# A nanobody against a LytTR-domain protein from Ruminococcus gnavus

The starting design was a 123-residue nanobody, seated against a helix and a neighboring strand of its target, a LytTR family DNA-binding domain-containing protein from Ruminococcus gnavus. Structures and outcomes here were all computed, so every statement about binding is a prediction rather than a measurement.

Target sequence, possibly one domain of the protein: MIYVYKGKETKYVYYVTTEGEYKERISLNQVGELLEENGFLKIERAYLVNAKHILKLEGNKLFLSDQSQLSISRYRLKEVKLDIAKYWGGR

Starting nanobody: QVQLQESGGGLVQAGSSLRLACAATGSTSRIFGMGWYRQAPGKQRGMVAIIFSEDFPYYADSVKGRFTISRDNAKNTVYLQMNSLKPEDTATYYCHAVVGGIPGTGGPAYEYWGQGTQVTVSS

In silico complex, binder last:
Amino acid sequence: MIYVYKGKETKYVYYVTTEGEYKERISLNQVGELLEENGFLKIERAYLVNAKHILKLEGNKLFLSDQSQLSISRYRLKEVKLDIAKYWGGR
Amino acid sequence: QVQLQESGGGLVQAGSSLRLACAATGSTSRIFGMGWYRQAPGKQRGMVAIIFSEDFPYYADSVKGRFTISRDNAKNTVYLQMNSLKPEDTATYYCHAVVGGIPGTGGPAYEYWGQGTQVTVSS
């Protein structure tokens, strides 16, 4: 699982994986609770990203292993950088 | 491939300053970030300071306010300014560089290490 997002104006959460895209009728908050201990980062209101699939961060852009580029919201940028630093420095 | 060369270590008295430098050569355009780790005898290697996203430094609590990490992107060199040195700072200091991911996530990050430079702080 690479990242997860809430579909605009739907009740679906979409799972982007190495094997394809899947959907489930569930809230993003419920998915976030299930993924909380699995290394996912909330980068904006509608997106959760698996840190293990982040290849680089330039400015506010994350570059992922599937060649996706996702933007971190202005309000979350510092928190995401701190989370990255804790993964790096905590080992 | 990335090669790292440390310099600037030495023997100093408590309260003194030292400046470490680490020059990166090779495939440096892909470096995600760089940092300094240290290891004293009988202890595990631990993070001292890291810098990534060109402008985001992060420090171990034990050095915060005393050490400053900085980077010269034109020279692919990272510096550690170490002020108010204490005997507890005595260790081998290793330069560290990361390519292609975030270390500690189980992802594909590729990590490079220098051979280390000794810092000894006498009381």

Numbering is sequential along each chain and follows no antibody scheme. The binder's CDR2 covered the target helix running from Lys81 to Gly89, using Ile50, Phe52, Phe56 and Tyr58. Phe32 in CDR1 reached the strand at target Lys56 and Leu57. Framework Tyr37 and CDR3 residues His96, Val98 and Pro103 gathered around target Trp88, while binder Asp55 and Glu111 formed salt bridges with target Lys81 and Arg91, respectively.

Each round mutated the parent sequence, meaning the best design up to that point.

## Round 1: Phe52→Trp, Gly107→Tyr

Relative to the parent sequence, these mutations were predicted to strongly disfavor complex formation. In CDR2, Phe52 had lain against target Lys81, Ile84, Ala85 and Trp88; tryptophan kept only Ile84 and Ala85, suggesting that the larger ring fitted the helix less well. Tyr107 in CDR3, like the glycine before it, only grazed the target.

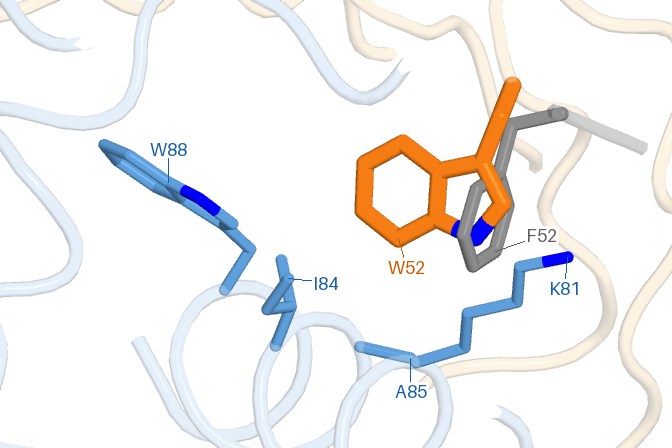
Phe52→Trp beside target Lys81, Ile84, Ala85 and Trp88, with the old side chain gray, the new one orange and target residues blue. Dashes in these pictures mark polar contacts in a single prediction; some don't hold up in repeat predictions, and the text doesn't count them.

## Round 2: Gly33→Ile, Gly100→Ala, Gly101→Leu, Ile102→Ala

The predicted consequence of these mutations for complex formation was a gain, and all four entered the parent sequence. Ile33 in CDR1 rested on target Trp88 and Ala100 in CDR3 on target Leu55, where the glycines had made only glancing contact. Leu101 found no lasting partner, and Ala102 gave up the isoleucine's contacts with target Ile54 and Ile84.

Elsewhere, binder Ile50 and Phe52 left Trp88, while Tyr37 gained contact with target Gly89 and Pro108 with target Lys52. Binder Glu54 also drew near the like-charged target Glu58. Better nonpolar coverage of Trp88 and Leu55 is a plausible explanation, though no mutation was tested alone.

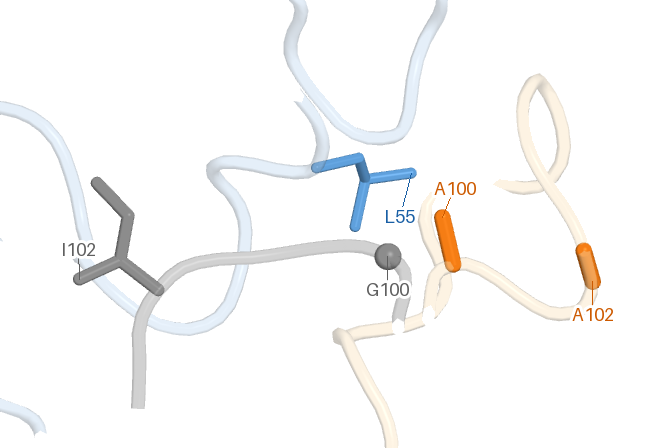
Ile102→Ala and Gly100→Ala near target Leu55, with the old binder laid onto the new pose.

## Round 3: His96→Thr, Gly107→Leu, Ala109→Tyr, Glu111→Asp

The binder carrying these CDR3 mutations was predicted to bind far less well than the parent sequence. Tyr109 still touched target Trp88 but lost the alanine's backbone hydrogen bond to target Lys52. The shorter Asp111 kept the salt bridge to target Arg91 but no longer lay against Trp88. Thr96 and Leu107 lost what faint contacts their predecessors had. The pose shifted, taking binder Phe32 off target Leu57 and Ile84 and onto Trp88, and the new contacts apparently did not compensate.

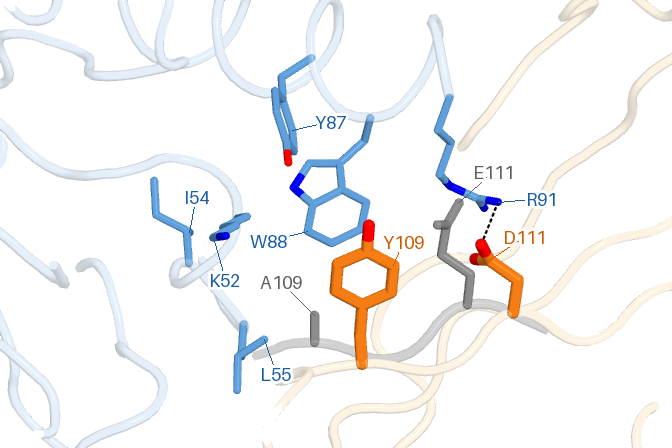
Ala109→Tyr and Glu111→Asp with target Lys52, Trp88 and Arg91.

## Round 4: Phe32→Val, Gly104→Asn

Compared with the parent sequence, this pair was expected to hinder complex formation severely. The variant could not be placed reliably, so only the old contacts offer clues. Phe32 had spanned target Ile54 through Leu57 and Ile84, a reach valine probably cannot match. Gly104 had made a backbone hydrogen bond with target Ser65.

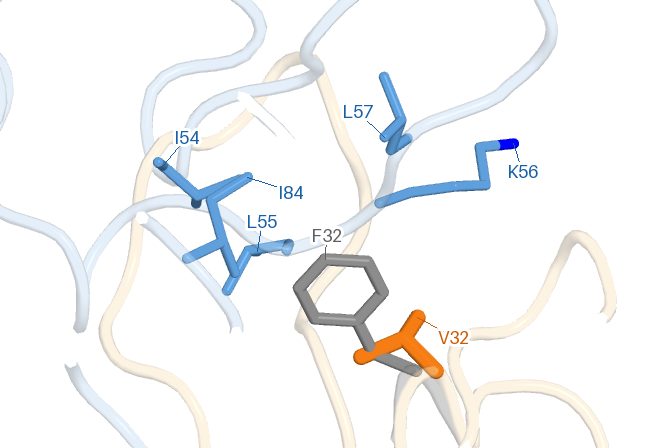
Phe32→Val laid onto the parent's pose, beside target Ile54 through Leu57 and Ile84.

## Round 5: Gly106→Gln, Pro108→Asp

The computed effect of these CDR3 mutations on binding was a large loss, with no dependable pose. Gly106 had hydrogen-bonded through its backbone to target His53 and Ser65, and Pro108 had leaned on target Lys52 and His53. Adding a side chain to the glycine or removing the proline's constraint could have disturbed this closely fitted loop.

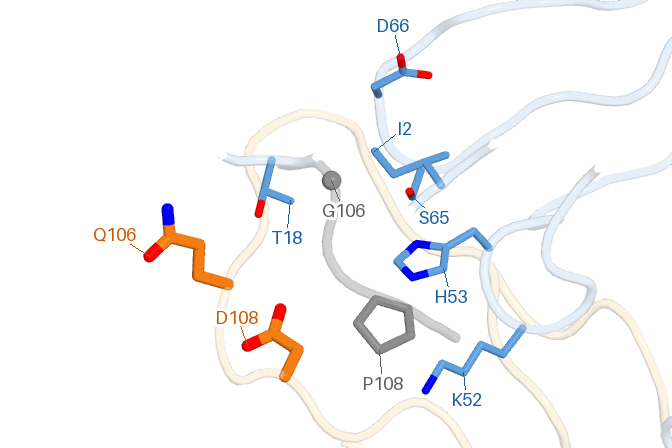
Gly106→Gln and Pro108→Asp laid onto the parent's pose, near target Lys52, His53 and Ser65.

## Round 6: Phe52→Asn, Gly107→Leu

This variant fell far short of the parent sequence in predicted binding, and its placement was uncertain. Phe52 had covered target Leu57, Lys81, Ile84 and Ala85, a largely nonpolar surface that a small amide would be expected to suit poorly. Leu107 added bulk where glycine had skimmed target His53, Leu55 and Ser65.

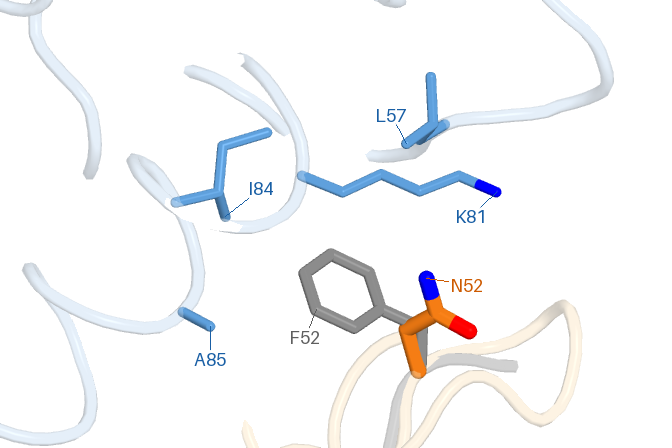
Phe52→Asn laid onto the parent's pose, facing target Leu57, Lys81, Ile84 and Ala85.

## Round 7: Phe56→Val, Tyr58→Gly, Ala100→Leu, Glu111→Gln

Against the parent sequence, these mutations were predicted to disfavor the complex heavily. No convincing pose emerged. They removed the CDR2 rings covering target Lys81, Leu82, Ala85 and Lys86, enlarged the residue facing target Leu55, and neutralized the partner of target Arg91. Any of these could have contributed.

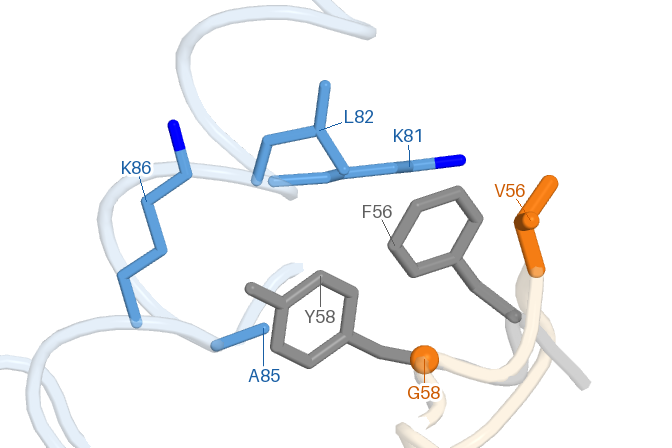
Tyr58→Gly and Phe56→Val laid onto the parent's pose, over target Lys81, Leu82, Ala85 and Lys86.

## Round 8: Ile33→Trp, Ile50→Val, Glu54→Phe, Glu111→Ser

The predicted result of this set was a steep drop in binding, and the binder's position was unresolved. Trp33 may have been too large beside target Trp88, and Val50 too short to cover target Ala85. Phe54 removed a like-charge pairing with target Glu58, but also the side chain that hydrogen-bonded to the backbone of target Gly59. Ser111 could not form the salt bridge.

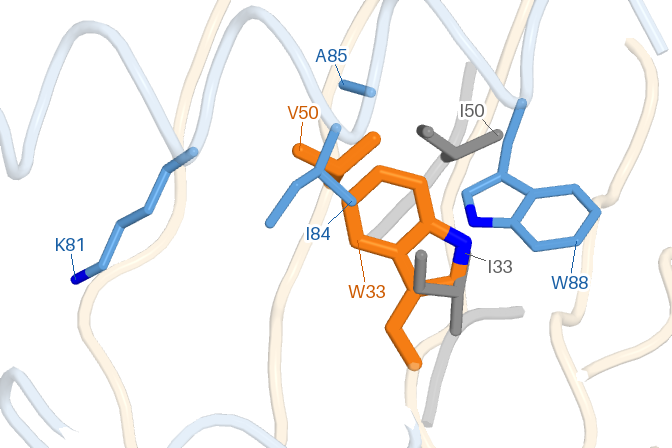
Ile33→Trp and Ile50→Val with target Lys81, Ile84, Ala85 and Trp88.

## Round 9: Glu54→Asp, Tyr58→Trp, Val98→Tyr, Gly106→Leu

With these mutations, the binder was computed to underperform the parent sequence by a wide margin and had no trustworthy pose. Asp54 shortened the reach toward target Gly59. The other mutations added bulk at existing contacts: Trp58 against the helix, Tyr98 against target Trp88, and Leu106 where the backbone met target Ser65. Crowding is a reasonable guess.

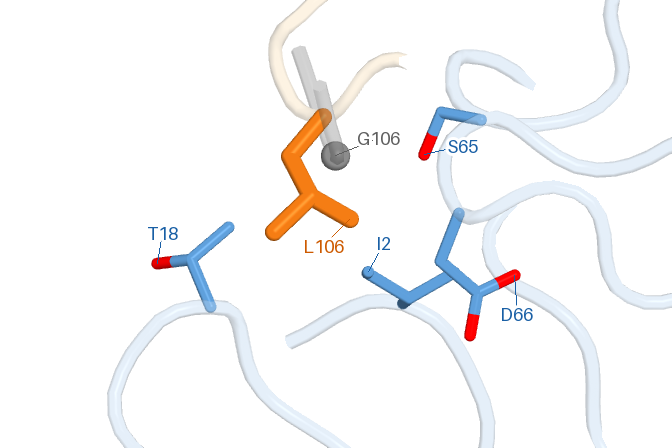
Gly106→Leu laid onto the parent's pose, near target Ile2, Thr18, Ser65 and Asp66.

## Round 10: Tyr58→Phe, Pro103→Arg

Relative to the parent sequence, this pair was predicted to weaken binding greatly. Tyr58 had contacted target Leu82, Ala85 and Lys86, whereas Phe58 sat further along, on Lys78, Lys81 and Leu82. In CDR3, arginine replaced a scarcely engaged proline and brought positive charge near target Lys56, probably a repulsive encounter. Binder Ile33 and Tyr37 also lost their hold on target Trp88.

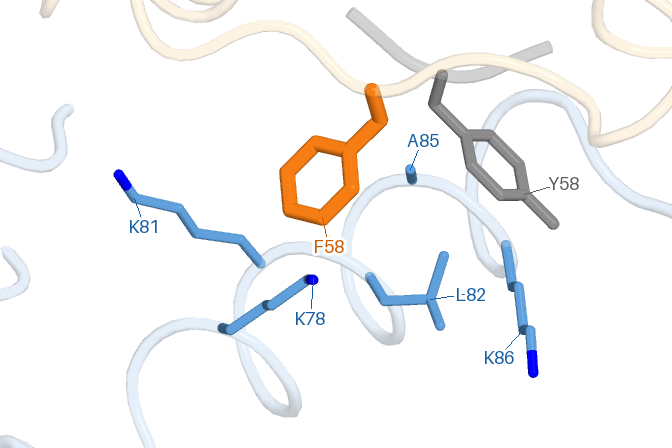
Tyr58→Phe with target Lys78, Lys81, Leu82, Ala85 and Lys86.

## Round 11: Phe32→Asp, Pro108→Ala

For complex formation, these mutations meant a large predicted loss, and no pose could be assigned with confidence. Asp32 would put a carboxylate against target Ile54, Leu55, Leu57 and Ile84, where shedding its water should be costly. Ala108 removed the ring that had met target Lys52 and His53.

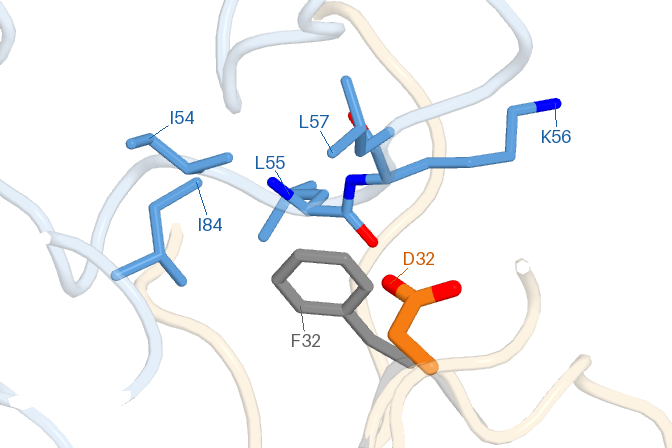
Phe32→Asp laid onto the parent's pose, beside target Ile54 through Leu57 and Ile84.

## Round 12: Ile50→Leu, Glu54→Gln, Phe56→Pro, Glu111→Gln

This variant trailed far behind the parent sequence in predicted binding, without a settled pose. Leu50 changed the shape facing target Ala85, and Pro56 removed the aromatic cover from target Lys81 and Leu82. Any relief Gln54 gave from the charge of target Glu58 was apparently outweighed, perhaps partly because Gln111 could not form a salt bridge with target Arg91.

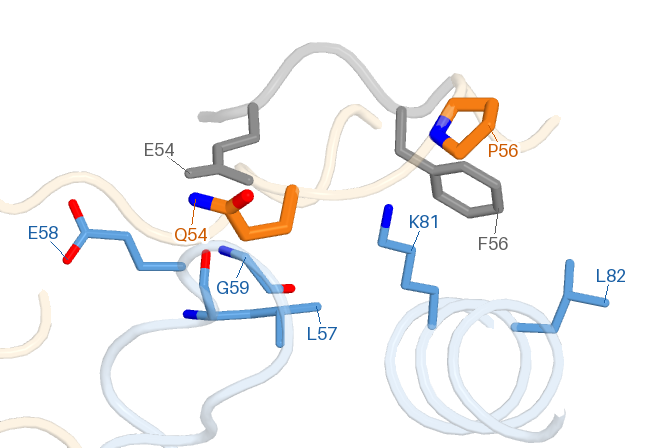
Glu54→Gln and Phe56→Pro laid onto the parent's pose, near target Glu58, Gly59, Lys81 and Leu82.

## Round 13: Thr105→Asp, Ala109→Leu

Compared with the parent sequence, these CDR3 mutations were predicted to disfavor complex formation. Asp105 gained a salt bridge to target Lys56, and Leu109 touched target Leu55 as well as Trp88. However, their backbone hydrogen bonds to target Ser65 and Lys52 disappeared, as did those from binder Gly104 to Ser65 and from Gly106 to target His53. Ala100 also left Leu55. The loop's original fit seems to have been worth more than the new side-chain contacts.

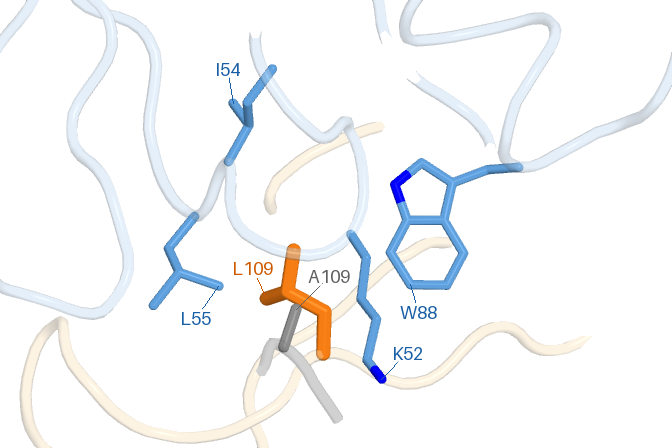
Ala109→Leu with target Lys52, Ile54, Leu55 and Trp88.

## Round 14: Phe32→Leu, Ile33→Gly, Ala100→Gly, Thr105→Ser

The modeled consequence of these mutations was a major loss of binding, with no reliable placement. Every side chain became smaller. The glycines undid the additions facing target Trp88 and Leu55, while Leu32 offered less surface to the strand. Ser105 could in principle have kept its backbone bond to target Ser65, so thinner nonpolar packing seems the likelier cause.

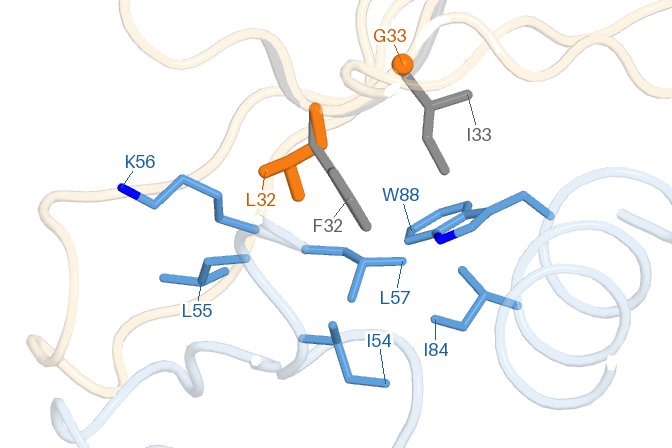
Phe32→Leu and Ile33→Gly laid onto the parent's pose, near target Leu55, Leu57, Ile84 and Trp88.

## Round 15: Ile50→Phe, Phe56→Leu

The binder with these CDR2 mutations was predicted to bind less well than the parent sequence. Phe50 touched target Ala85 just as isoleucine had, while Leu56 lost hold of target Lys81 and Leu82. Binder Asp55 gained a salt bridge to Lys81, but Ile33 and Tyr37 parted from target Trp88, and Met47 from target Gly89. The changes apparently unsettled the fit along the helix.

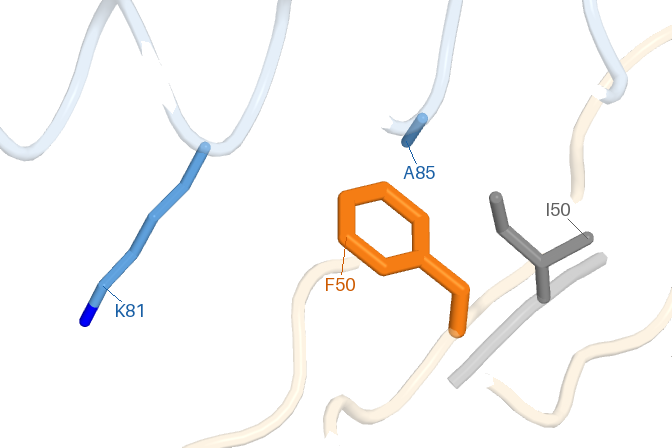
Ile50→Phe beside target Lys81 and Ala85.

## Round 16: Val98→Phe, Ala109→Asp

Relative to the parent sequence, this CDR3 pair was expected to impair complex formation sharply. The pose was left undetermined. Both original residues were small and nonpolar and touched target Trp88. Phenylalanine may have crowded the indole, while aspartate introduced charge beside it and may have disturbed the backbone bond to target Lys52.

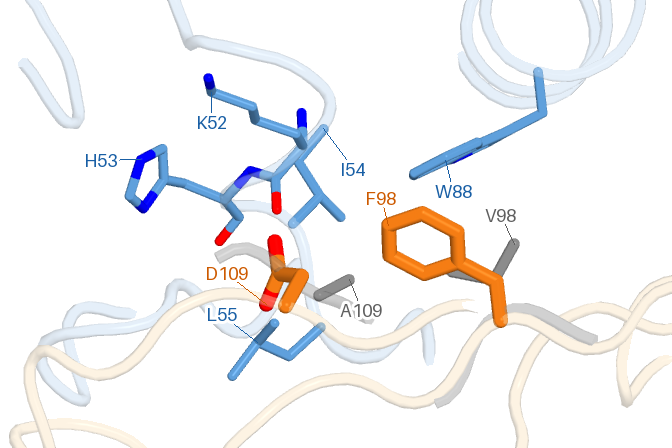
Val98→Phe and Ala109→Asp laid onto the parent's pose, near target Lys52, Leu55 and Trp88.

## Round 17: Phe52→Met, Gly107→Ser

The predicted effect of these mutations on complex formation was a gain, and both joined the parent sequence. Met52 kept the contacts with target Lys81 and Ile84 but dropped those with Leu57 and Ala85. Ser107 brushed target His53, Leu55 and Ser65, as glycine had. The contacts do not explain the improvement. Flexible methionine may have settled more easily against the helix, or serine may have steadied CDR3.

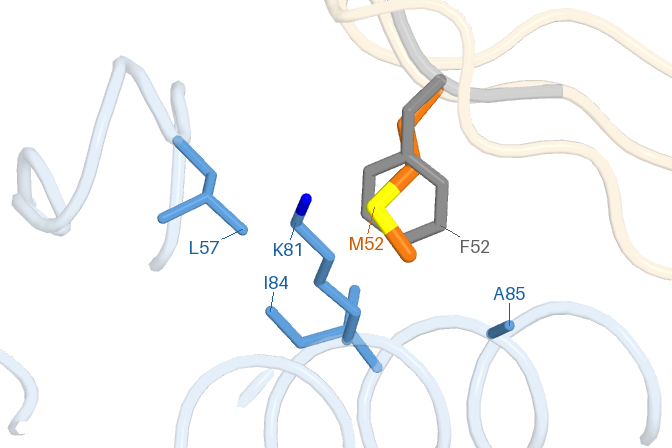
Phe52→Met with target Leu57, Lys81, Ile84 and Ala85.

## Round 18: Tyr58→Ser, Glu111→Leu

This variant was predicted to bind much more weakly than the new parent sequence, and no credible pose was found. Serine was probably too small to replace the tyrosine across target Leu82, Ala85 and Lys86. Leu111 might still have touched target Trp88, but could not pair with target Arg91.

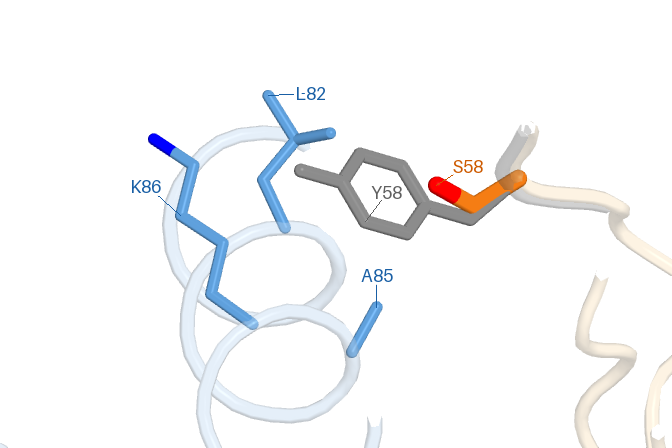
Tyr58→Ser laid onto the parent's pose, over target Leu82, Ala85 and Lys86.

## Round 19: Met52→Tyr, Thr105→Gly, Gly106→Pro, Glu111→Leu

Against the parent sequence, these mutations were computed to disfavor the complex strongly, leaving the pose in doubt. Tyr52 put a rigid, hydroxyl-bearing ring where methionine had met target Lys81 and Ile84. Gly105 and Pro106 altered the backbone that bonded to target Ser65, with proline lacking an amide hydrogen to donate. Leu111 again removed the charge opposite target Arg91.

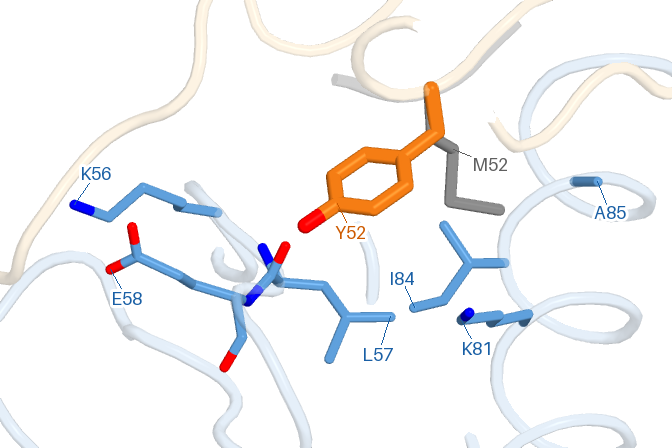
Met52→Tyr laid onto the parent's pose, near target Leu57, Lys81, Ile84 and Ala85.

## The final design

The best design came from round 17 and carried Gly33→Ile, Phe52→Met, Gly100→Ala, Gly101→Leu, Ile102→Ala and Gly107→Ser. It was predicted to bind far better than the starting nanobody, with a confidently modeled interface.

Final sequence: QVQLQESGGGLVQAGSSLRLACAATGSTSRIFIMGWYRQAPGKQRGMVAIIMSEDFPYYADSVKGRFTISRDNAKNTVYLQMNSLKPEDTATYYCHAVVALAPGTGSPAYEYWGQGTQVTVSS

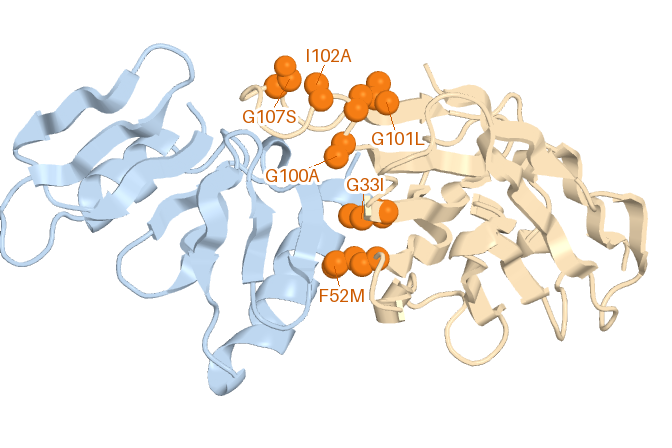
The whole final complex, with the target pale blue, the binder pale orange and side chains that differ from the start as orange spheres.

## What this target wants from a binder

Mutations always came in groups, so preferences at single positions are inferences. The predictions favored surrounding target Trp88 with modest nonpolar side chains, namely binder Ile33, Val98 and Ala109, while Tyr37 bonded to its backbone and Glu111 paired with neighboring target Arg91. Along the rest of the helix, they favored Ile50, a flexible nonpolar Met52, and aromatic rings at Phe56 and Tyr58. On the strand, they favored binder Phe32 bridging across to target Ile84, with a small Ala100 against target Leu55.

In CDR3, the predictions favored preserving the backbone hydrogen bonds from binder residues 104 to 106 to target Ser65 and His53, and from Ala109 to target Lys52. That went with keeping Gly106, Pro108 and a small residue at 107.

They argued against shrinking binder Phe32, Phe56 or Tyr58, adding bulk around target Trp88, replacing binder Glu111, placing positive charge near target Lys56, or trading the loop's backbone bonds for a new salt bridge.